Designing a minibinder against a thioredoxin family protein

The target is a thioredoxin family protein from Bacteroidota.

Target sequence: MVNINEKIHHLNHKLSLPDFEDILNSKPAFMLYFYNDICGVCKTLLPRVKSLIETEFPEILLIHINTDTNRELAGQLRMLSVPGIILFMDGKEIFRSNGMISMDEFQSQIARPYKIMFD

Starting binder sequence: VNLPEHEYSEEQLVSVIQNLFVLVFKFRKRIPGRAEARKRLKETRRRLKAGASSAEVVRELRGVIDSVAGQLSPEDRAEVERQARLIFALAAQ

Predicted structure:
């Protein structure tokens, strides 16, 4: 049996639909961050998102999804533009954003459901 | 708990700490010391970012794992220790 933590660690750029379903069923919270290699805004935004999640929301697993190498997943989730963010908790989509969002608005969208689940 | 011998980088230990937060959450209903474990993980991350050595951070993380495991049934203890070993082993890649 493949350990899901091992799959996530090694599959950040290549996440099959079955792998996504495994994560959805086994991780209490995770966030997909969609990017591609030509997206300059994605490069600027990712460190800020990563820092926020690591410092304020440590139970949320951040997974980087390159849309060029994960077209099936991006298509199934209807993530049509980058940067894109989808937060999942308890097997359900909580919110998503396409394009730029202020870090303050982003943090506020996470904070309430996070507190309910982890506090 | 027996952890892999490895000289971990700061980034590797940030990843380890993240996964330990999730591990503590997984057993939340069965450990009375969950809040203390989360507090110790947050402090350990702070010290890591402030320049604490890899050895110091690993020692503290082992202490958190042992404390959590010690509050659990033998079956749950074995599972916590197994997952902790895997977390460290994967980070060493």
């Amino acid at each position: 049996m493949v350990n899901i933590n091992e799959k996530i660690h090694h599959l950040n750029h290549k996440l099959s639909l079955p792998d996504f379903e495994d994560i959805l069923n086994s991780k209490p919270a995770f966030m997909l961050y969609f990017y591609n290699d030509i997206c300059g805004v994605c490069k600027t935004l990712l460190p800020r998102v990563k820092s926020l999640i690591e410092t304020e929301f440590p139970e949320i697993l951040l997974i980087h999804i390159n849309t060029d190498t994960n077209r099936e997943l991006a298509g199934q989730l209807r993530m049509l533009s980058v940067p894109g963010i989808i937060l999942f908790m308890d097997g359900k989509e909580i919110f998503r954003s396409n394009g730029m969002i202020s870090m303050d608005e982003f943090q506020s969208q996470i904070a309430r459901p996070y507190k309910i689940m982890f506090d | 708990v027996n952890l892999p011998e490895h000289e971990y980088s700061e980034e590797q230990l940030v990843s380890v700490i993240q996964n330990l937060f999730v591990l503590v959450f997984k057993f939340r209903k069965r450990i009375p010391g969950r809040a203390e474990a989360r507090k110790r993980l947050k402090e350990t991350r702070r010290r890591l970012k402030a320049g604490a050595s890899s050895a110091e951070v690993v020692r503290e993380l082992r202490g958190v794992i042992d404390s959590v495991a010690g509050q659990l049934s033998p079956e749950d203890r074995a599972e916590v220790e197994r997952q902790a070993r895997l977390i460290f082993a994967l980070a060493a890649q």

All structures and binding outcomes here are computed predictions, untested by experiment.

Step 1. In the starting binder, which is the first working design, Arg38 on helix 2 forms a salt bridge with target Glu59 and a hydrogen bond to target Tyr114. What does R38H do?

Result: The edit is disfavored by the calculation, which finds no reliable placement for the binder. Histidine is shorter and mostly uncharged, so it probably cannot replace arginine's interactions. Arg38 stays.

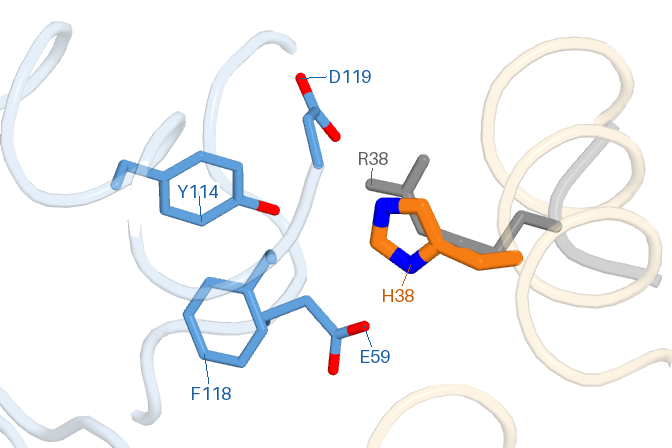
R38H is shown with the old side chain in gray, the new one in orange, and target Glu59, Tyr114, Phe118 and Asp119 in blue. Only one of the repeated predictions is pictured each time, with dashes for its possible hydrogen bonds; the description keeps to bonds found in a majority of the models.

Step 2. Binder Gln18, on helix 1, hydrogen-bonds to the backbone of target Pro58 and Ile60. How does Q18M fare?

Result: The variant is a poorer predicted binder, with an uncertain position on the target. Methionine is similar in length but lacks the amide, which suggests that a polar tip matters here. Gln18 is kept.

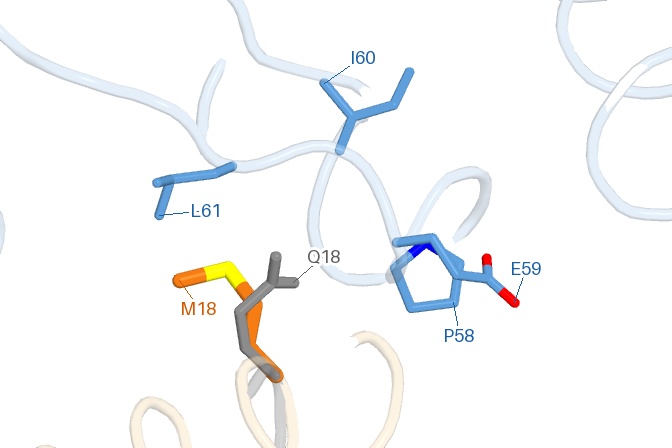
Q18M is overlaid on the working design's pose, beside target Pro58, Glu59, Ile60 and Leu61.

Step 3. Binder Val22, on helix 1, rests against target Pro28, while binder Arg45, on helix 2, lies along target Glu54 and forms a salt bridge with it. What follows from V22K+R45E?

Result: The pair underperforms in silico and is dropped. No convincing complex emerges. A charge at a nonpolar contact could be responsible, as could an acid facing target Glu54, but the step cannot separate them.

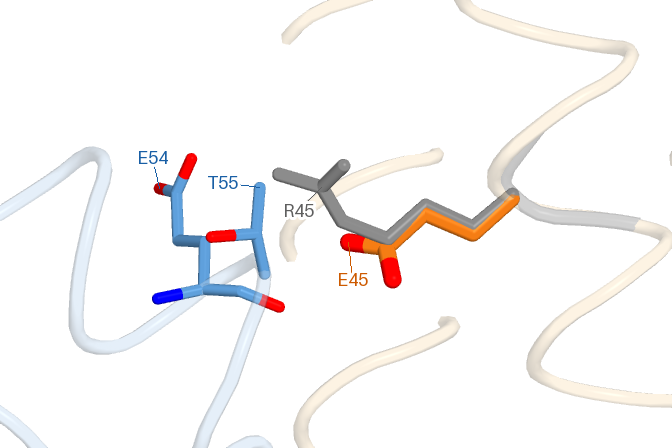
R45E is superimposed on the working design's pose, near target Glu54 and Thr55.

Step 4. Binder Phe25, on helix 1, sits against a hydrophobic patch of target Pro28, Met117 and Phe118. What is the effect of F25M?

Result: The edit is predicted to be deleterious, and the binding mode is unresolved. Methionine is also hydrophobic, so the patch may prefer a broad, rigid ring to a flexible chain. The working design is unchanged.

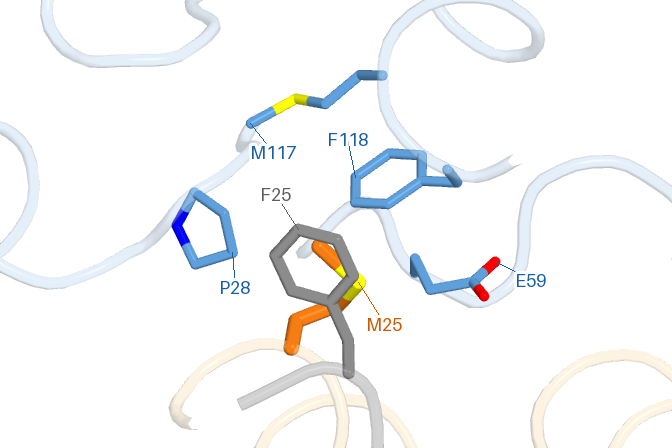
F25M appears with target Pro28, Glu59, Met117 and Phe118.

Step 5. R38Q puts an amide where the binder's arginine engages target Glu59 and Tyr114. How does it compare?

Result: The variant is expected to be a weaker binder and is set aside. It cannot be placed with confidence. Glutamine can donate hydrogen bonds, but it probably lacks the reach and charge this site calls for.

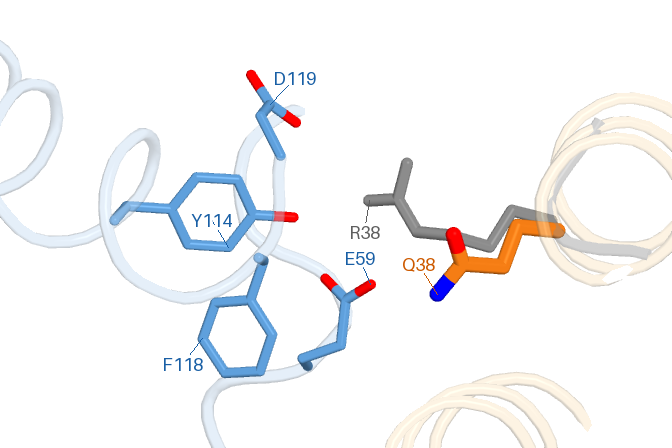
R38Q is overlaid on the working design's pose, with target Glu59, Tyr114, Phe118 and Asp119.

Step 6. What happens when Q18R gives the binder an arginine in place of the glutamine bonded to the backbone of target Pro58 and Ile60?

Result: The calculation disfavors it and yields no dependable pose. Arginine is rich in hydrogen-bond donors, so polarity alone seems insufficient. Glutamine's smaller, neutral amide, which both donates and accepts, may fit this loop better, and it is retained.

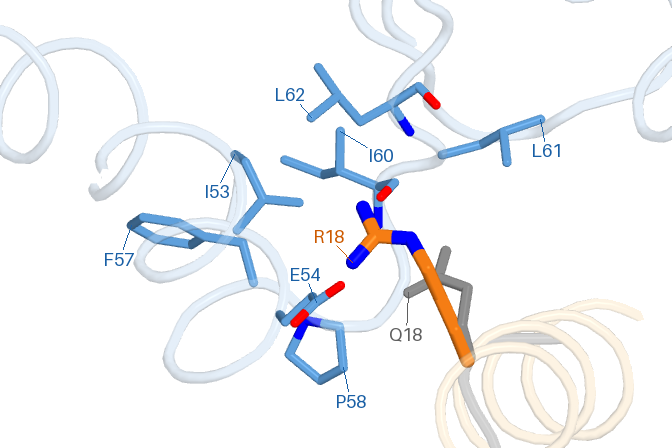
Q18R is laid onto the working design's pose, among target residues including Phe57, Pro58, Ile60 and Leu61.

Step 7. Binder Arg45 leans on target Glu54 and pairs with its charge. What comes of R45K, which exchanges one base for another?

Result: The variant underperforms in silico and is not carried forward. Its placement is uncertain, leaving no contacts to explain the loss. Positive charge alone is apparently not enough at this position.

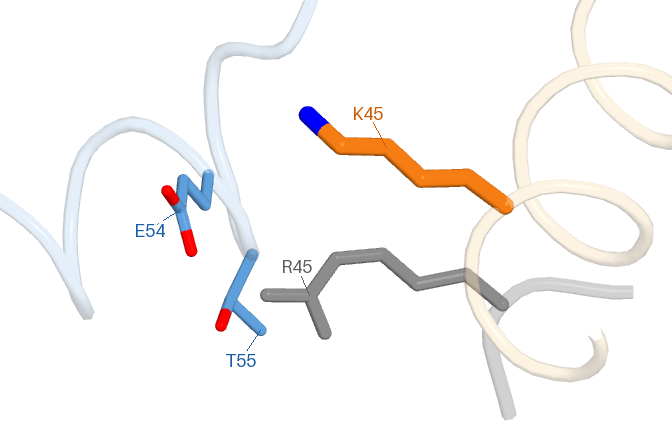
R45K is shown beside target Glu54 and Thr55.

Step 8. On binder helix 1, Phe21 lies against target Pro58 and Glu59, and Phe25 covers target Pro28, Met117 and Phe118. How does F21M+F25M perform?

Result: This is a poorer predicted binder, with no well-defined complex, and neither edit is kept. Loss of aromatic surface is a plausible cause. Since F25M is disfavored alone, the step says little about F21M itself.

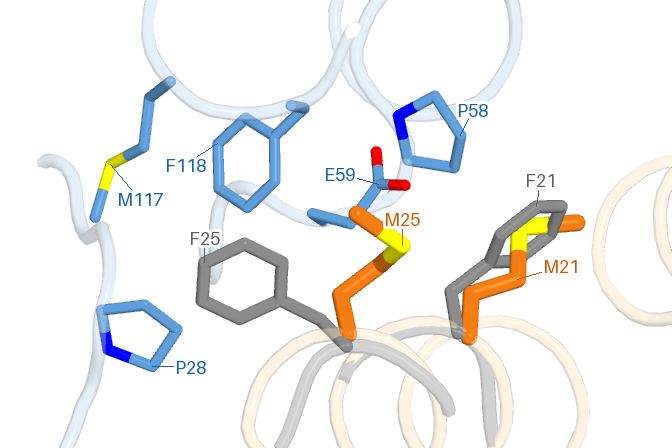
F21M+F25M is superimposed on the working design's pose, with target Pro28, Pro58, Glu59, Met117 and Phe118.

Step 9. Binder Val14, on helix 1, only grazes target Glu54. What does the extra carbon of V14I do?

Result: The edit is predicted to be neutral. Isoleucine makes the same marginal contact, so the added bulk probably finds little to bury. The working design keeps Val14.

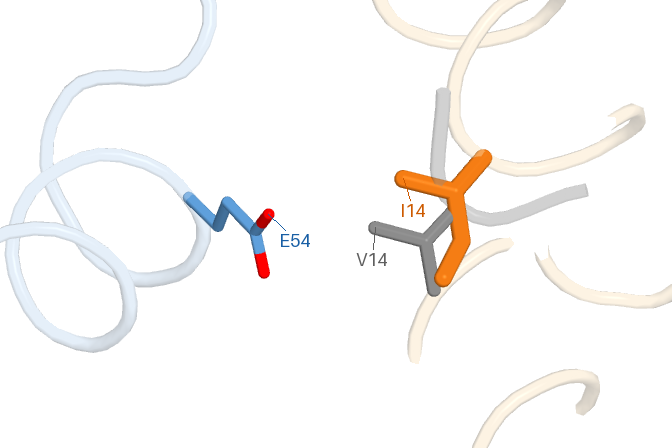
V14I is shown next to target Glu54.

Step 10. R38K swaps the binder's guanidinium group, which meets target Glu59 and Tyr114, for an amine. What is the outcome?

Result: The edit is predicted to be deleterious, and no trustworthy pose is found. Lysine preserves the charge yet is disfavored, like histidine and glutamine. The site likely depends on arginine's length and its ability to bond in several directions at once, and Arg38 remains.

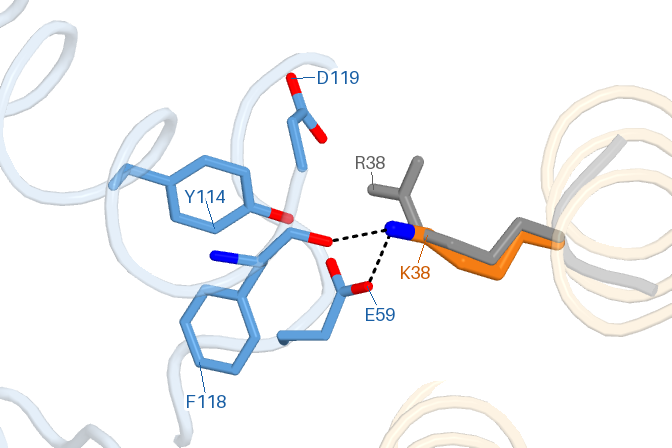
R38K appears with target Glu59, Tyr114, Phe118 and Asp119.

Step 11. What happens when R45H puts a compact ring in place of the binder arginine that contacts target Glu54 and forms a salt bridge with it?

Result: The variant is a far better predicted binder and becomes the working design. The pose shifts, the salt bridge is gone, and His45 only brushes target Glu54 and Thr55. These light contacts do not explain so large a gain. One possibility is that a shorter side chain lets the rest of the binder settle more favorably.

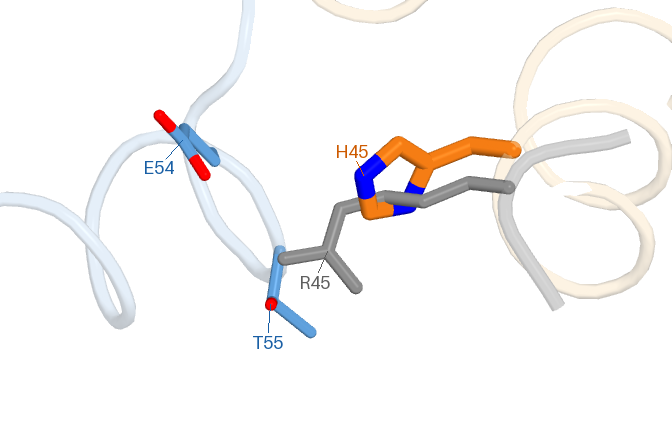
R45H is shown near target Glu54 and Thr55.

Step 12. Binder Phe25 still rests on target Pro28, Met117 and Phe118. How does the larger ring system of F25W fare?

Result: It outperforms the working design in silico and is carried forward. Trp25 keeps those contacts and adds a hydrogen bond to the backbone of target Met117. The binder shifts again, and its Lys49 gains a salt bridge with target Glu54. The indole probably suits the patch by combining a wide nonpolar face with an NH donor, though the new salt bridge may contribute too.

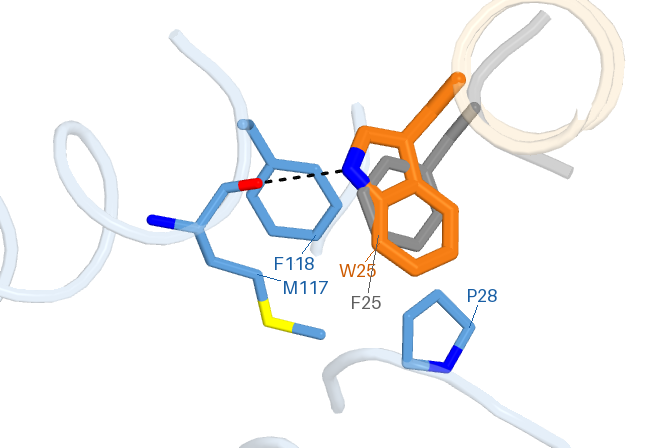
F25W is shown against target Pro28, Met117 and Phe118.

Step 13. Binder Glu11, on helix 1, forms a salt bridge with target Lys50 in the starting design but hardly reaches it in the working design. What does E11L do?

Result: The variant is expected to be a weaker binder, so Glu11 stays. Leucine's contact with target Lys50 is just as faint, and contacts alone do not account for the difference. Glutamate may supply a longer-range attraction, or simply suit a polar setting better.

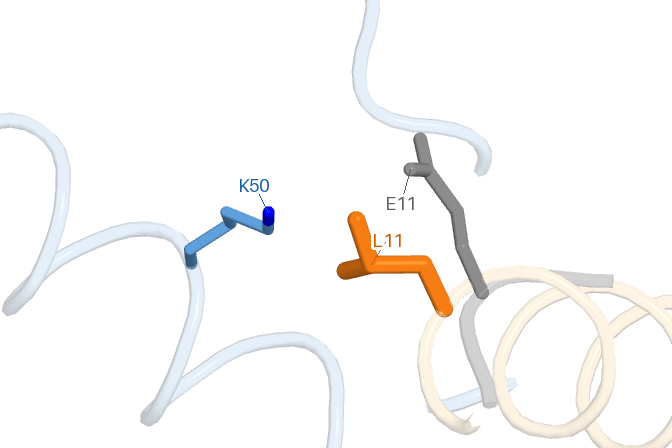
E11L appears beside target Lys50.

Step 14. Binder Val14 now sits snugly against target Glu54. What is the effect of V14S, which makes it small and polar?

Result: The calculation rates the two designs about equally, and Val14 is kept. Serine only skims target Glu54, while binder Gln18 gains a hydrogen bond to the backbone of target Glu59 and a contact with target Leu61. These changes may offset one another, though the neutral isoleucine result also suggests a tolerant position.

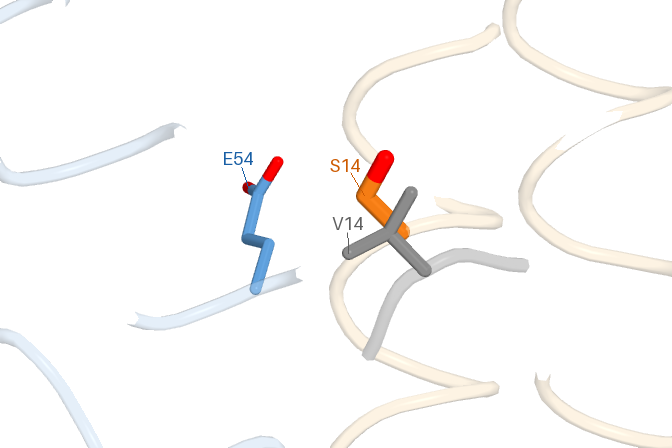
V14S is shown with target Glu54.

Step 15. Binder Phe21 presses on target Pro58 and Glu59, and binder Arg34, on helix 2, hydrogen-bonds to the backbone of target Phe118. How does F21I+R34N compare?

Result: The pair is strongly disfavored by the calculation and is discarded. No credible binding mode remains. Isoleucine may fail to reproduce the ring's flat contact, and asparagine may be too short to reach the backbone, but neither effect is isolated.

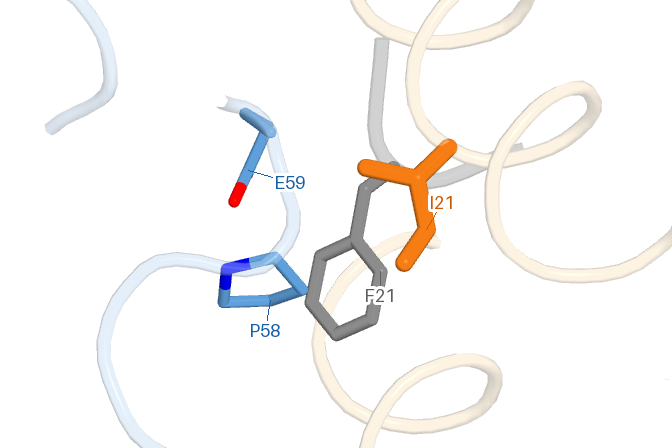
F21I is shown beside target Pro58 and Glu59.

Step 16. What follows when F21D replaces the binder's ring on target Pro58 and Glu59 with a carboxylate?

Result: The variant is a far poorer predicted binder and cannot be reliably positioned. Aspartate removes nonpolar surface and probably brings a negative charge near target Glu59. This single edit points directly to the importance of Phe21, which stays.

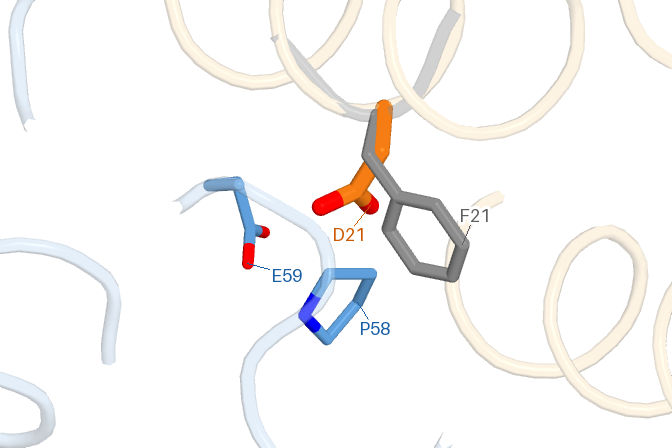
F21D is overlaid on the working design's pose, near target Pro58 and Glu59.

Step 17. Binder Arg34 bonds to the backbone of target Phe118, and binder His45 by now rests against target Glu54. What does R34Y+H45T do?

Result: The pair is predicted to be beneficial, and both edits enter the working design. Tyr34 keeps the backbone hydrogen bond, while Thr45 makes only glancing contact with target Glu54. Elsewhere, binder Arg38 settles against target Phe118, and binder Lys49 against target Thr55. Tyrosine's long reach and threonine's small size may allow a closer fit, but neither edit can be credited alone.

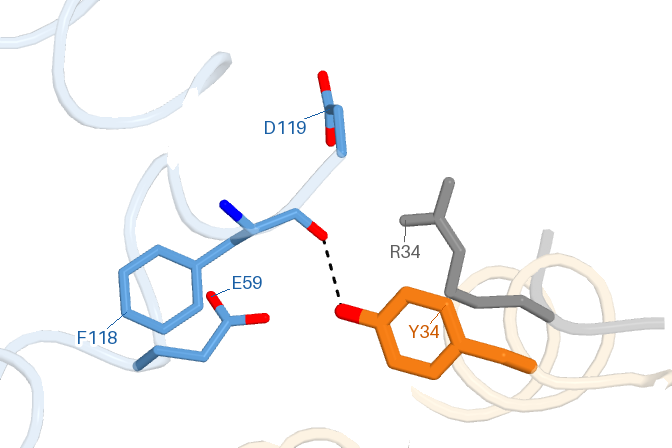
R34Y appears with target Glu59, Phe118 and Asp119.

Step 18. Binder Trp25 covers target Pro28, Met117 and Phe118 and hydrogen-bonds to the Met117 backbone. How does W25S fare?

Result: It underperforms in silico by a wide margin, and Trp25 is retained. The binder moves, leaving Ser25 against target Glu59 and Phe118. Binder Val14 and Val22 lose their packing with target Glu54 and Pro28, respectively, and binder Tyr34 loses its backbone bond. In exchange, binder Gln18 bonds to the backbone of target Pro58, binder Val22 meets target Leu61, and binder Arg28 forms a salt bridge with target Asp90. These gains do not compensate, probably because the large ring anchors the whole arrangement.

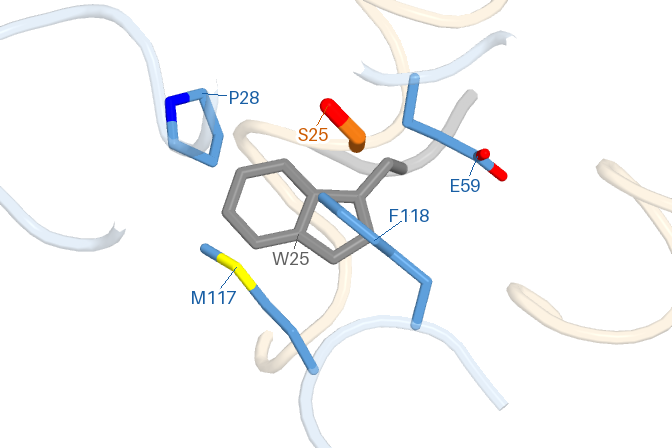
W25S is shown with target Pro28, Glu59, Met117 and Phe118.

The best design overall comes from step 17. It differs from the start by F25W+R34Y+R45T, has a confidently modelled interface, and is expected to be a far stronger binder.

Final sequence: VNLPEHEYSEEQLVSVIQNLFVLVWKFRKRIPGYAEARKRLKETTRRLKAGASSAEVVRELRGVIDSVAGQLSPEDRAEVERQARLIFALAAQ

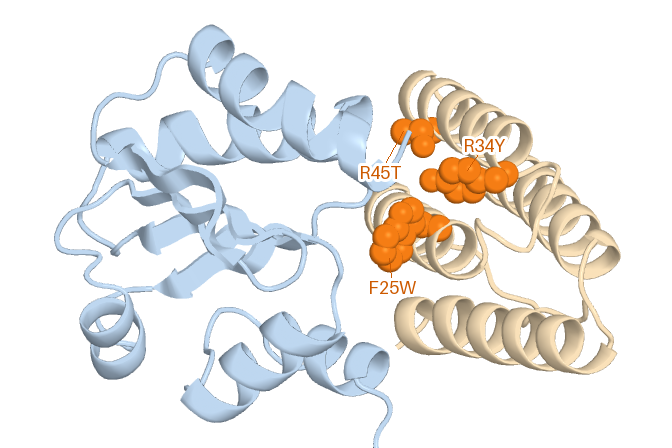
The final complex shows the target in pale blue and the binder in pale orange, with the side chains from F25W+R34Y+R45T as orange spheres.

For this target, the predictions favor an interface carried by aromatic side chains on binder helix 1. Position 25 does best with tryptophan, which covers target Pro28, Met117 and Phe118 and bonds to the backbone, while position 21 favors phenylalanine against target Pro58 and Glu59. Among the polar residues, binder Arg38 is preferred to every replacement tried, and in the final model it engages target Glu59, Tyr114, Phe118 and Asp119. Binder Gln18 is preferred to methionine or arginine beside target Pro58, and binder Glu11 to leucine opposite target Lys50.

On binder helix 2, the favored designs have a long hydrogen-bond donor at position 34, tyrosine or arginine, reaching the backbone of target Phe118. They also have a compact histidine or threonine at position 45, with binder Lys49 supplying the salt bridge to target Glu54 in the final model. Binder position 14 tolerates valine, isoleucine or serine. The predictions argue against removing the binder's rings at 21 and 25, placing an acid at 21, using a long basic side chain at 45, or treating lysine as a substitute for arginine at 38.